Mutations in an antibody Fv against a plant PH domain

The target is the PH domain of PH, RCC1 and FYVE domains-containing protein 1 from Arabidopsis thaliana.

Target sequence: KKGTQLLKYGRKGKPKFYPFRLSSDEKSLIWISSSGEKRLKLASVSKIVPGQRTAVFQRYLRPEKDYLSFSLLYNGKKKSLDLICKDKVEAEIWIGGLKTLI

Starting Fv, with heavy (HC) and light (LC) chains each numbered sequentially: VH: QVQLVQSGAEVKKPGASVKVSCKASGYTSTDGGVNWVRQAPGQGLEWMGWIHPRQGITDYAQKVQGRVTMTADTSTSTAYMDLRSLRSDDTAVYYCARDEAIDQILIMTVWGQGTTVTVSS VL: DIVMTQTPLSLSVTPGQPASISCKSSQSVTDKFGVTWLYWYLQKPGQPPQLLIYEGSERASGVPDRFSGSGSGTDFTLKISRVEAEDVGIYYCMQDIQFPYTFGQGTKVEIK

None of these binders has been made or tested, and every structure and binding effect is a computed prediction.

Problem: In step 1, do HC R54W and HC D103E disrupt the starting design's association with the target?

Solution: Yes, predicted association is severely disrupted. HC Arg54 in CDR-H2 lies near the like-charged target Arg59, while HC Asp103 in CDR-H3 forms a salt bridge with target Lys77. Tryptophan removes a positive charge but adds rigid bulk, and glutamate lengthens the acid. No reliable complex emerges to show which matters. The starting design remains the template, the best design so far, on which the next step builds.

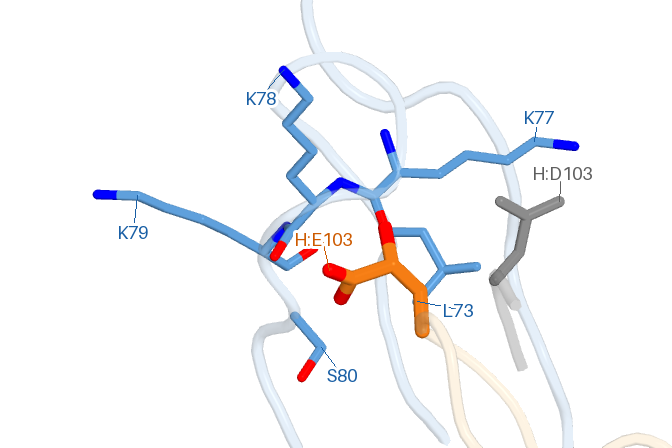
HC D103E near target Lys77, Lys78 and Lys79, with the old side chain gray, the new one orange and target residues blue. These views use one predicted model apiece and draw its polar contacts as dashes; the text goes by what most predictions agree on, which may be fewer bonds.

Problem: For step 2, say whether HC D31N with HC I105P hurts or helps binding.

Solution: The pair hurts predicted binding badly and is dropped. HC Asp31 in CDR-H1 only grazes target Gln58 and Arg59, whereas HC Ile105 in CDR-H3 rests against target Arg53, Thr54 and Gln58 and shares a backbone hydrogen bond with Arg53. Proline lacks an amide hydrogen and could distort this loop, but the variant cannot be placed with confidence, and neither mutation is tried alone.

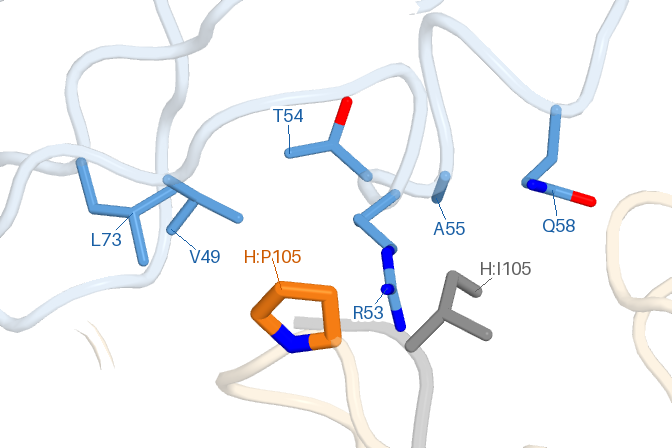
HC I105P beside target Arg53, Thr54 and Gln58.

Problem: Does LC F33W, in step 3, confer improved recognition of the target?

Solution: Yes, predicted recognition improves. LC Phe33 in CDR-L1 lies against target Pro50, Glu92 and Ile95, and its backbone hydrogen-bonds to target Lys99. Tryptophan keeps all of this and also packs against Lys99, so its larger ring probably covers the patch more fully. The mutation joins the template.

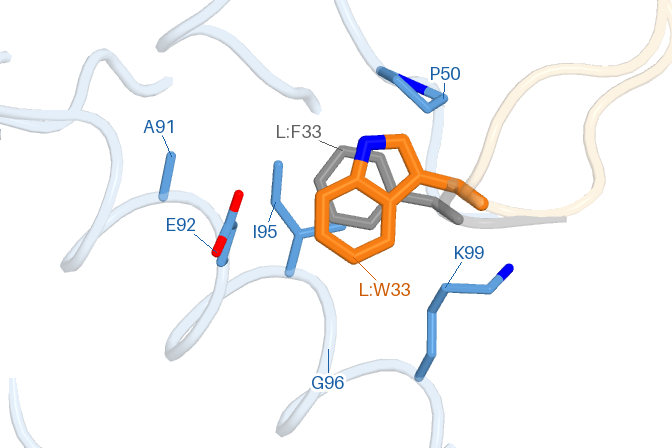
LC F33W among target Pro50, Glu92, Ile95 and Lys99.

Problem: Does step 4, HC Q104E, leave the target bound more firmly than the template does?

Solution: Yes, more firmly, as modelled. HC Gln104 in CDR-H3 hydrogen-bonds to target Lys47. Glutamate instead lies against target Lys78 and bonds backbone to backbone with target Ala55, while HC Leu106 gains contact with target Thr54. An acid may suit these lysine-rich surroundings, but it makes no salt bridge, so the gain may owe more to how the loop sits. HC Glu104 is carried forward.

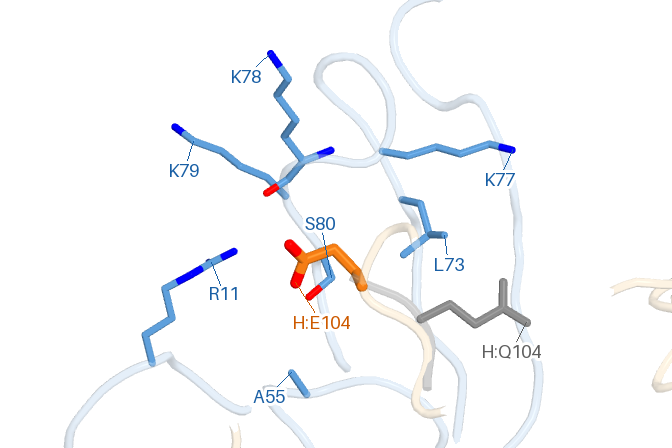
HC Q104E with target Ala55, Lys77, Lys78 and Lys79.

Problem: In step 5, do HC I57W and HC I105L disrupt association?

Solution: Yes, computed association suffers greatly, and the template stands. HC Ile57 in CDR-H2 touches target Pro63, and HC Ile105 by now sits against target Val49, Arg53 and Leu73. Both replacements are hydrophobic, which suggests a problem of size or branching, but there is no dependable structure to locate it.

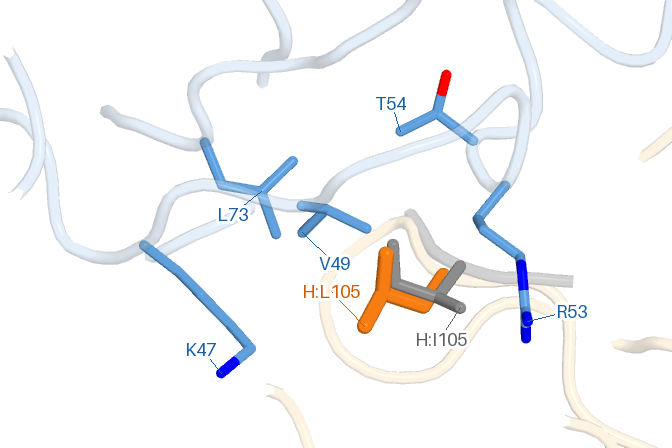
HC I105L near target Val49, Arg53 and Leu73.

Problem: Say whether LC W37D, in step 6, hurts or helps binding.

Solution: It hurts predicted binding severely and is not kept. LC Trp37 in CDR-L1 lies across target Val49 and Arg53. Aspartate could in principle pair with arginine, yet the variant finds no convincing placement. A small acid probably cannot replace the ring's broad packing surface.

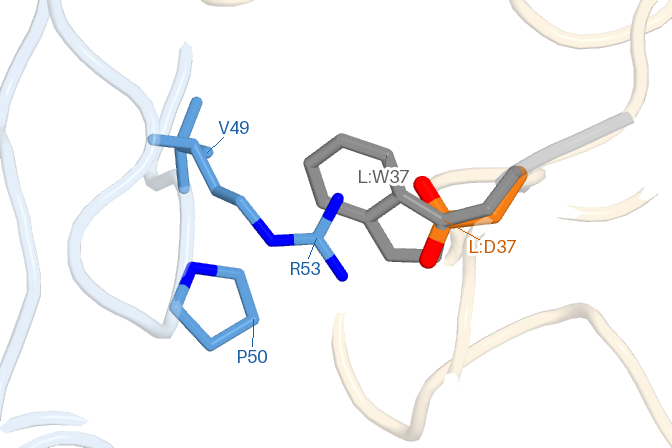
LC W37D, laid onto the template's pose, with target Val49, Pro50 and Arg53.

Problem: Do HC L106D and LC I97Y together confer improved recognition in step 7?

Solution: No, predicted recognition is far worse, so both are discarded. HC Leu106 in CDR-H3 shares a backbone hydrogen bond with target Arg53 and nestles against target Thr54, Ala55 and Gln58. Aspartate retains only the bond and the Gln58 contact. In CDR-L3, LC Tyr97 keeps isoleucine's backbone bond to target Arg53. The binder also shifts, and LC Trp33 loses touch with target Gly96. Lost packing is a plausible cause, though either mutation could contribute.

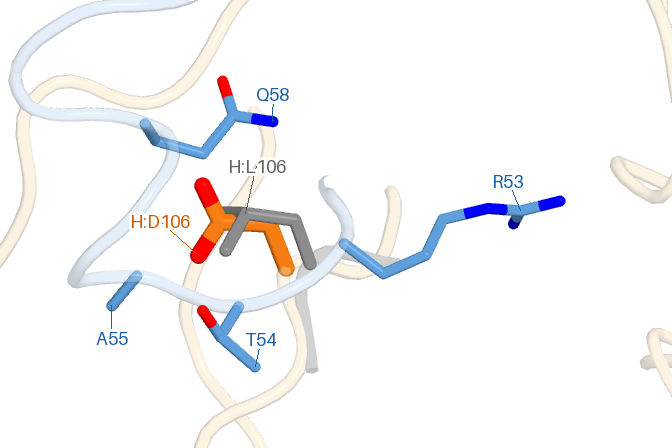
HC L106D beside target Arg53, Thr54, Ala55 and Gln58.

Problem: With HC L106F and LC W37P in step 8, is the target bound more firmly than by the template?

Solution: No, it is expected to be bound far less firmly, and the template is unchanged. Phenylalanine may crowd the place HC Leu106 occupies by target Thr54, Ala55 and Gln58. Proline removes the LC Trp37 ring from target Val49 and Arg53 and constrains the backbone. The modelled complex is too uncertain to separate these effects.

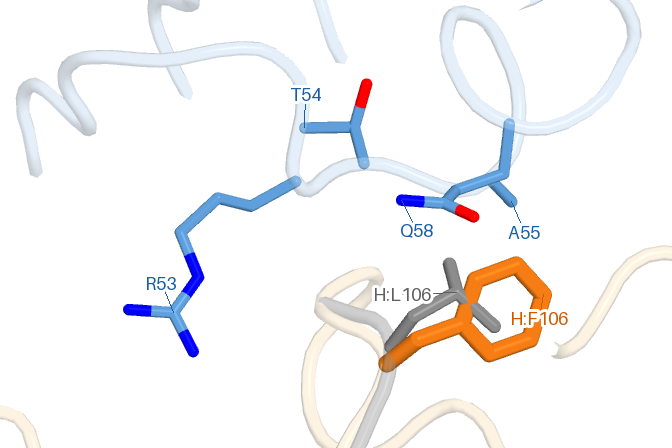
HC L106F with target Thr54, Ala55 and Gln58.

Problem: Does LC W37F, in step 9, disrupt association with the target?

Solution: Yes, predicted association weakens. Phenylalanine keeps tryptophan's contact with target Arg53 but no longer reaches target Val49. The loss is milder than with aspartate, suggesting that a smaller aromatic ring does part of the job. LC Trp37 stays.

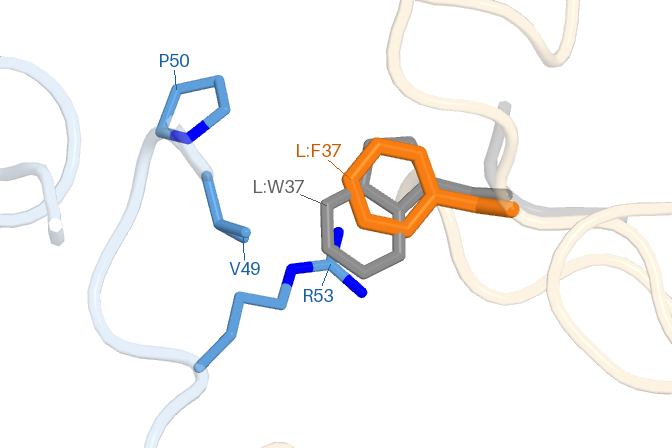
LC W37F next to target Val49, Pro50 and Arg53.

Problem: For step 10, say whether HC H52T with LC W37T hurts or helps binding.

Solution: The pair hurts computed binding greatly and is set aside. HC His52 in CDR-H2 hydrogen-bonds to the backbone of target Gln58 and leans on target Leu61, while LC Trp37 covers target Val49 and Arg53. Threonine may be too short for either role, although no trustworthy structure confirms this.

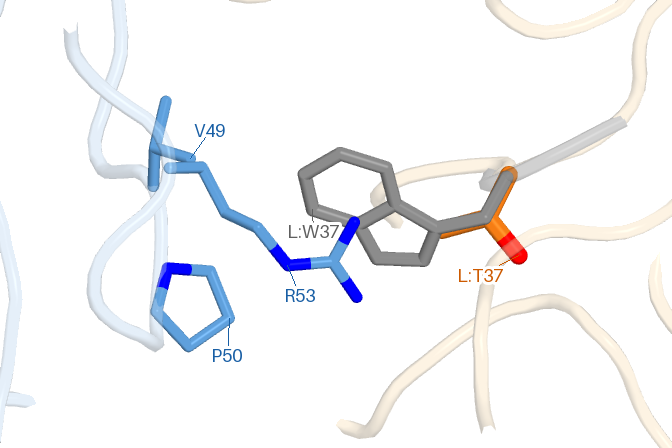
LC W37T, superimposed on the template's pose, near target Val49, Pro50 and Arg53.

Problem: Does LC W33T confer improved recognition in step 11?

Solution: No, predicted recognition is about the same. LC Trp33 touches target Pro50, Glu92, Ile95 and Gly96, with a backbone bond to target Lys99. Threonine keeps only Pro50 from that set, but packs against target Ile48 and hydrogen-bonds to its backbone. LC Lys32 trades its salt bridge with target Glu92 for a backbone bond to target Lys99, and LC Val35 meets target Lys47. The new contacts seem to offset those lost. The template keeps tryptophan.

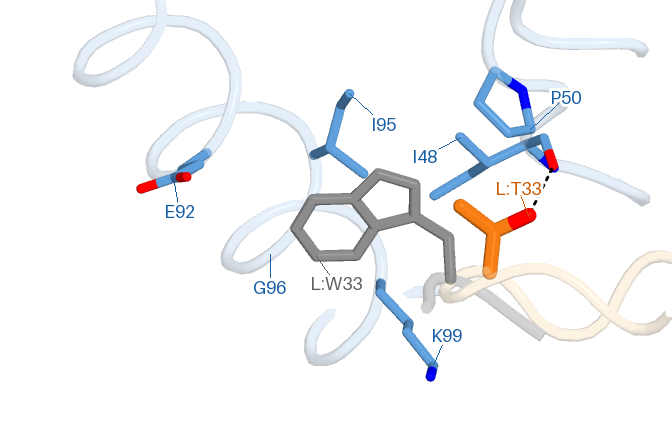
LC W33T among target Ile48, Pro50, Ile95 and Lys99.

Problem: Does step 12, HC L106Q, leave the target held more firmly than the template does?

Solution: No, less firmly, by prediction. Glutamine preserves the backbone bond with target Arg53 and the packing against target Ala55 and Gln58, but loses target Thr54. Its polar amide probably fits this spot less well than leucine's branched hydrocarbon. HC Leu106 is retained.

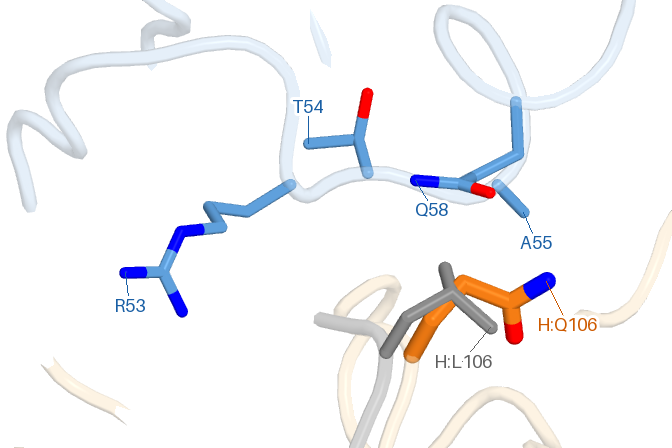
HC L106Q near target Arg53, Thr54, Ala55 and Gln58.

Problem: In step 13, do HC R54D and HC I57R disrupt association?

Solution: Yes, modelled association is badly disrupted, and neither is kept. In the template, HC Arg54 hydrogen-bonds to the backbone of target Arg59, and HC Ile57 rests on target Pro63. Aspartate offers Arg59 an opposite charge but may forfeit that bond, while the new arginine brings charge to a nonpolar contact. Without a reliable complex, both explanations remain tentative.

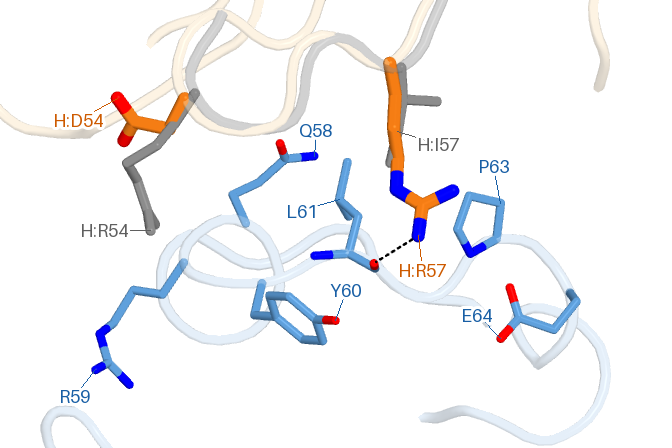
HC I57R and HC R54D with target Arg59, Leu61 and Pro63.

Problem: Do LC D96I and LC Q98R confer improved recognition in step 14?

Solution: Yes, predicted recognition improves. LC Asp96 in CDR-L3 makes a salt bridge and a backbone hydrogen bond with target Arg53, and isoleucine keeps only the latter. Neither glutamine nor arginine at LC position 98 touches the target consistently. Elsewhere, LC Trp33 gains packing against target Lys99, and HC Ile105 loses it against target Arg53. These contacts do not explain the gain, and neither mutation can be credited alone. Both enter the template.

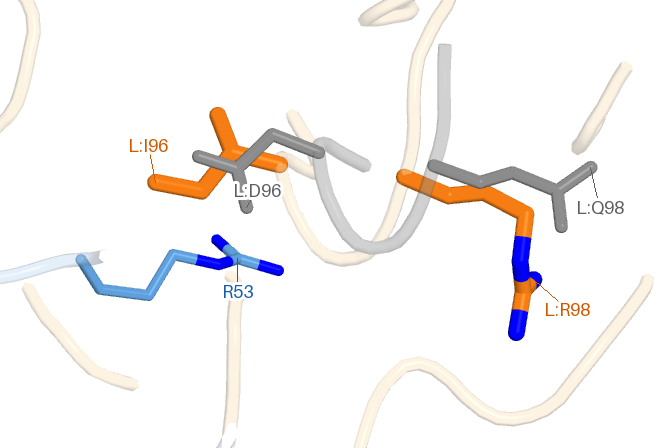
LC D96I and LC Q98R with target Arg53.

Problem: Say whether HC L106K, in step 15, hurts or helps binding.

Solution: It hurts predicted binding severely and is dropped. Leucine's backbone bond with target Arg53 and its packing against target Thr54, Ala55 and Gln58 all disappear, and lysine makes no lasting contact of its own. HC Ile105 regains target Arg53, evidently without compensating. As with glutamine and aspartate, a polar side chain seems ill suited here.

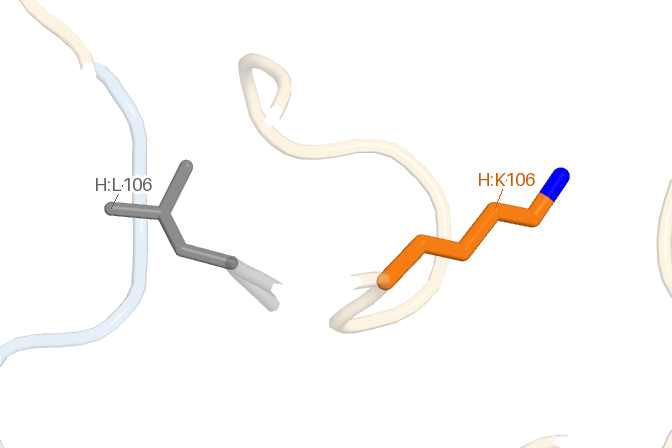
HC L106K, with the template laid onto the new pose and no target residue close enough to draw.

Problem: In step 16, do HC W50Q and HC E104Q leave the target bound more firmly than the template does?

Solution: No, about as firmly, as computed. HC Trp50 in CDR-H2 touches target Leu61, a contact glutamine gives up. HC Gln104 keeps glutamate's backbone bond with target Ala55 and its packing against target Lys78 and Lys79, adding contact with target Leu73 and hydrogen bonds to the backbones of target Lys77 and Lys78. HC His52 gains a hydrogen bond to target Gln58, while HC Leu106 loses target Thr54. Gains and losses may cancel, and the template stays.

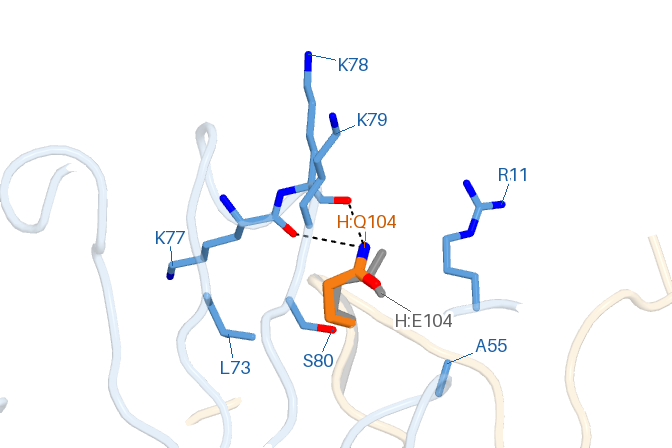
HC E104Q near target Ala55, Leu73, Lys77 and Lys78.

Problem: Do HC W50Y and HC Q55M disrupt association in step 17?

Solution: Yes, predicted association is strongly disrupted, and both are discarded. HC Trp50 contacts target Leu61, while HC Gln55, also in CDR-H2, lies against target Tyr60 and Leu61 and hydrogen-bonds to the latter's backbone. Tyrosine offers a smaller ring, and methionine lacks glutamine's hydrogen-bonding amide. Since the previous step tolerates losing HC Trp50, the amide may matter more, but the mutations are not separated and the variant's placement is uncertain.

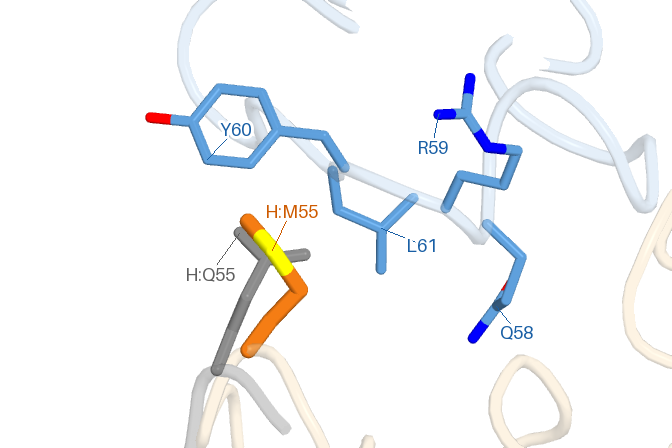
HC Q55M, laid onto the template's pose, beside target Tyr60 and Leu61.

The best design overall comes from step 14 and carries HC Q104E, LC F33W, LC D96I and LC Q98R. It is predicted to bind far better than the start, with a confidently modelled interface.

Final sequence: VH: QVQLVQSGAEVKKPGASVKVSCKASGYTSTDGGVNWVRQAPGQGLEWMGWIHPRQGITDYAQKVQGRVTMTADTSTSTAYMDLRSLRSDDTAVYYCARDEAIDEILIMTVWGQGTTVTVSS VL: DIVMTQTPLSLSVTPGQPASISCKSSQSVTDKWGVTWLYWYLQKPGQPPQLLIYEGSERASGVPDRFSGSGSGTDFTLKISRVEAEDVGIYYCMQIIRFPYTFGQGTKVEIK

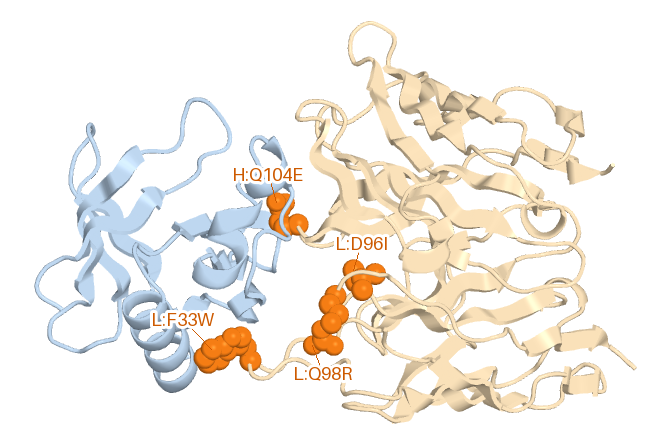
The whole final complex, with the target pale blue, the binder pale orange and side chains that differ from the start as orange spheres.

The predictions favor a binder that covers the target from Val49 to Gln58 with well-fitted nonpolar side chains and holds target Arg53 through backbone hydrogen bonds. The clearest preferences are tryptophan at LC position 37, spanning target Val49 and Arg53, and leucine at HC position 106, against target Thr54, Ala55 and Gln58. Paired mutations give less direct support for keeping HC Ile105 on target Val49 and Leu73, and for the CDR-H2 contacts along target Gln58 to Pro63, where HC His52, Arg54 and Gln55 supply hydrogen bonds and HC Ile57 supplies packing.

Other positions allow more choice. At LC position 33, the predictions prefer tryptophan to phenylalanine, though threonine does about as well as tryptophan through different contacts. At HC position 104 they favor glutamate, although glutamine holds level when paired with HC W50Q. LC Ile96 and Arg98 are favored together, even at the cost of a salt bridge. The changes to avoid are a smaller side chain at LC position 37, a polar or charged one at HC position 106 and, less certainly, proline in the contacting loops.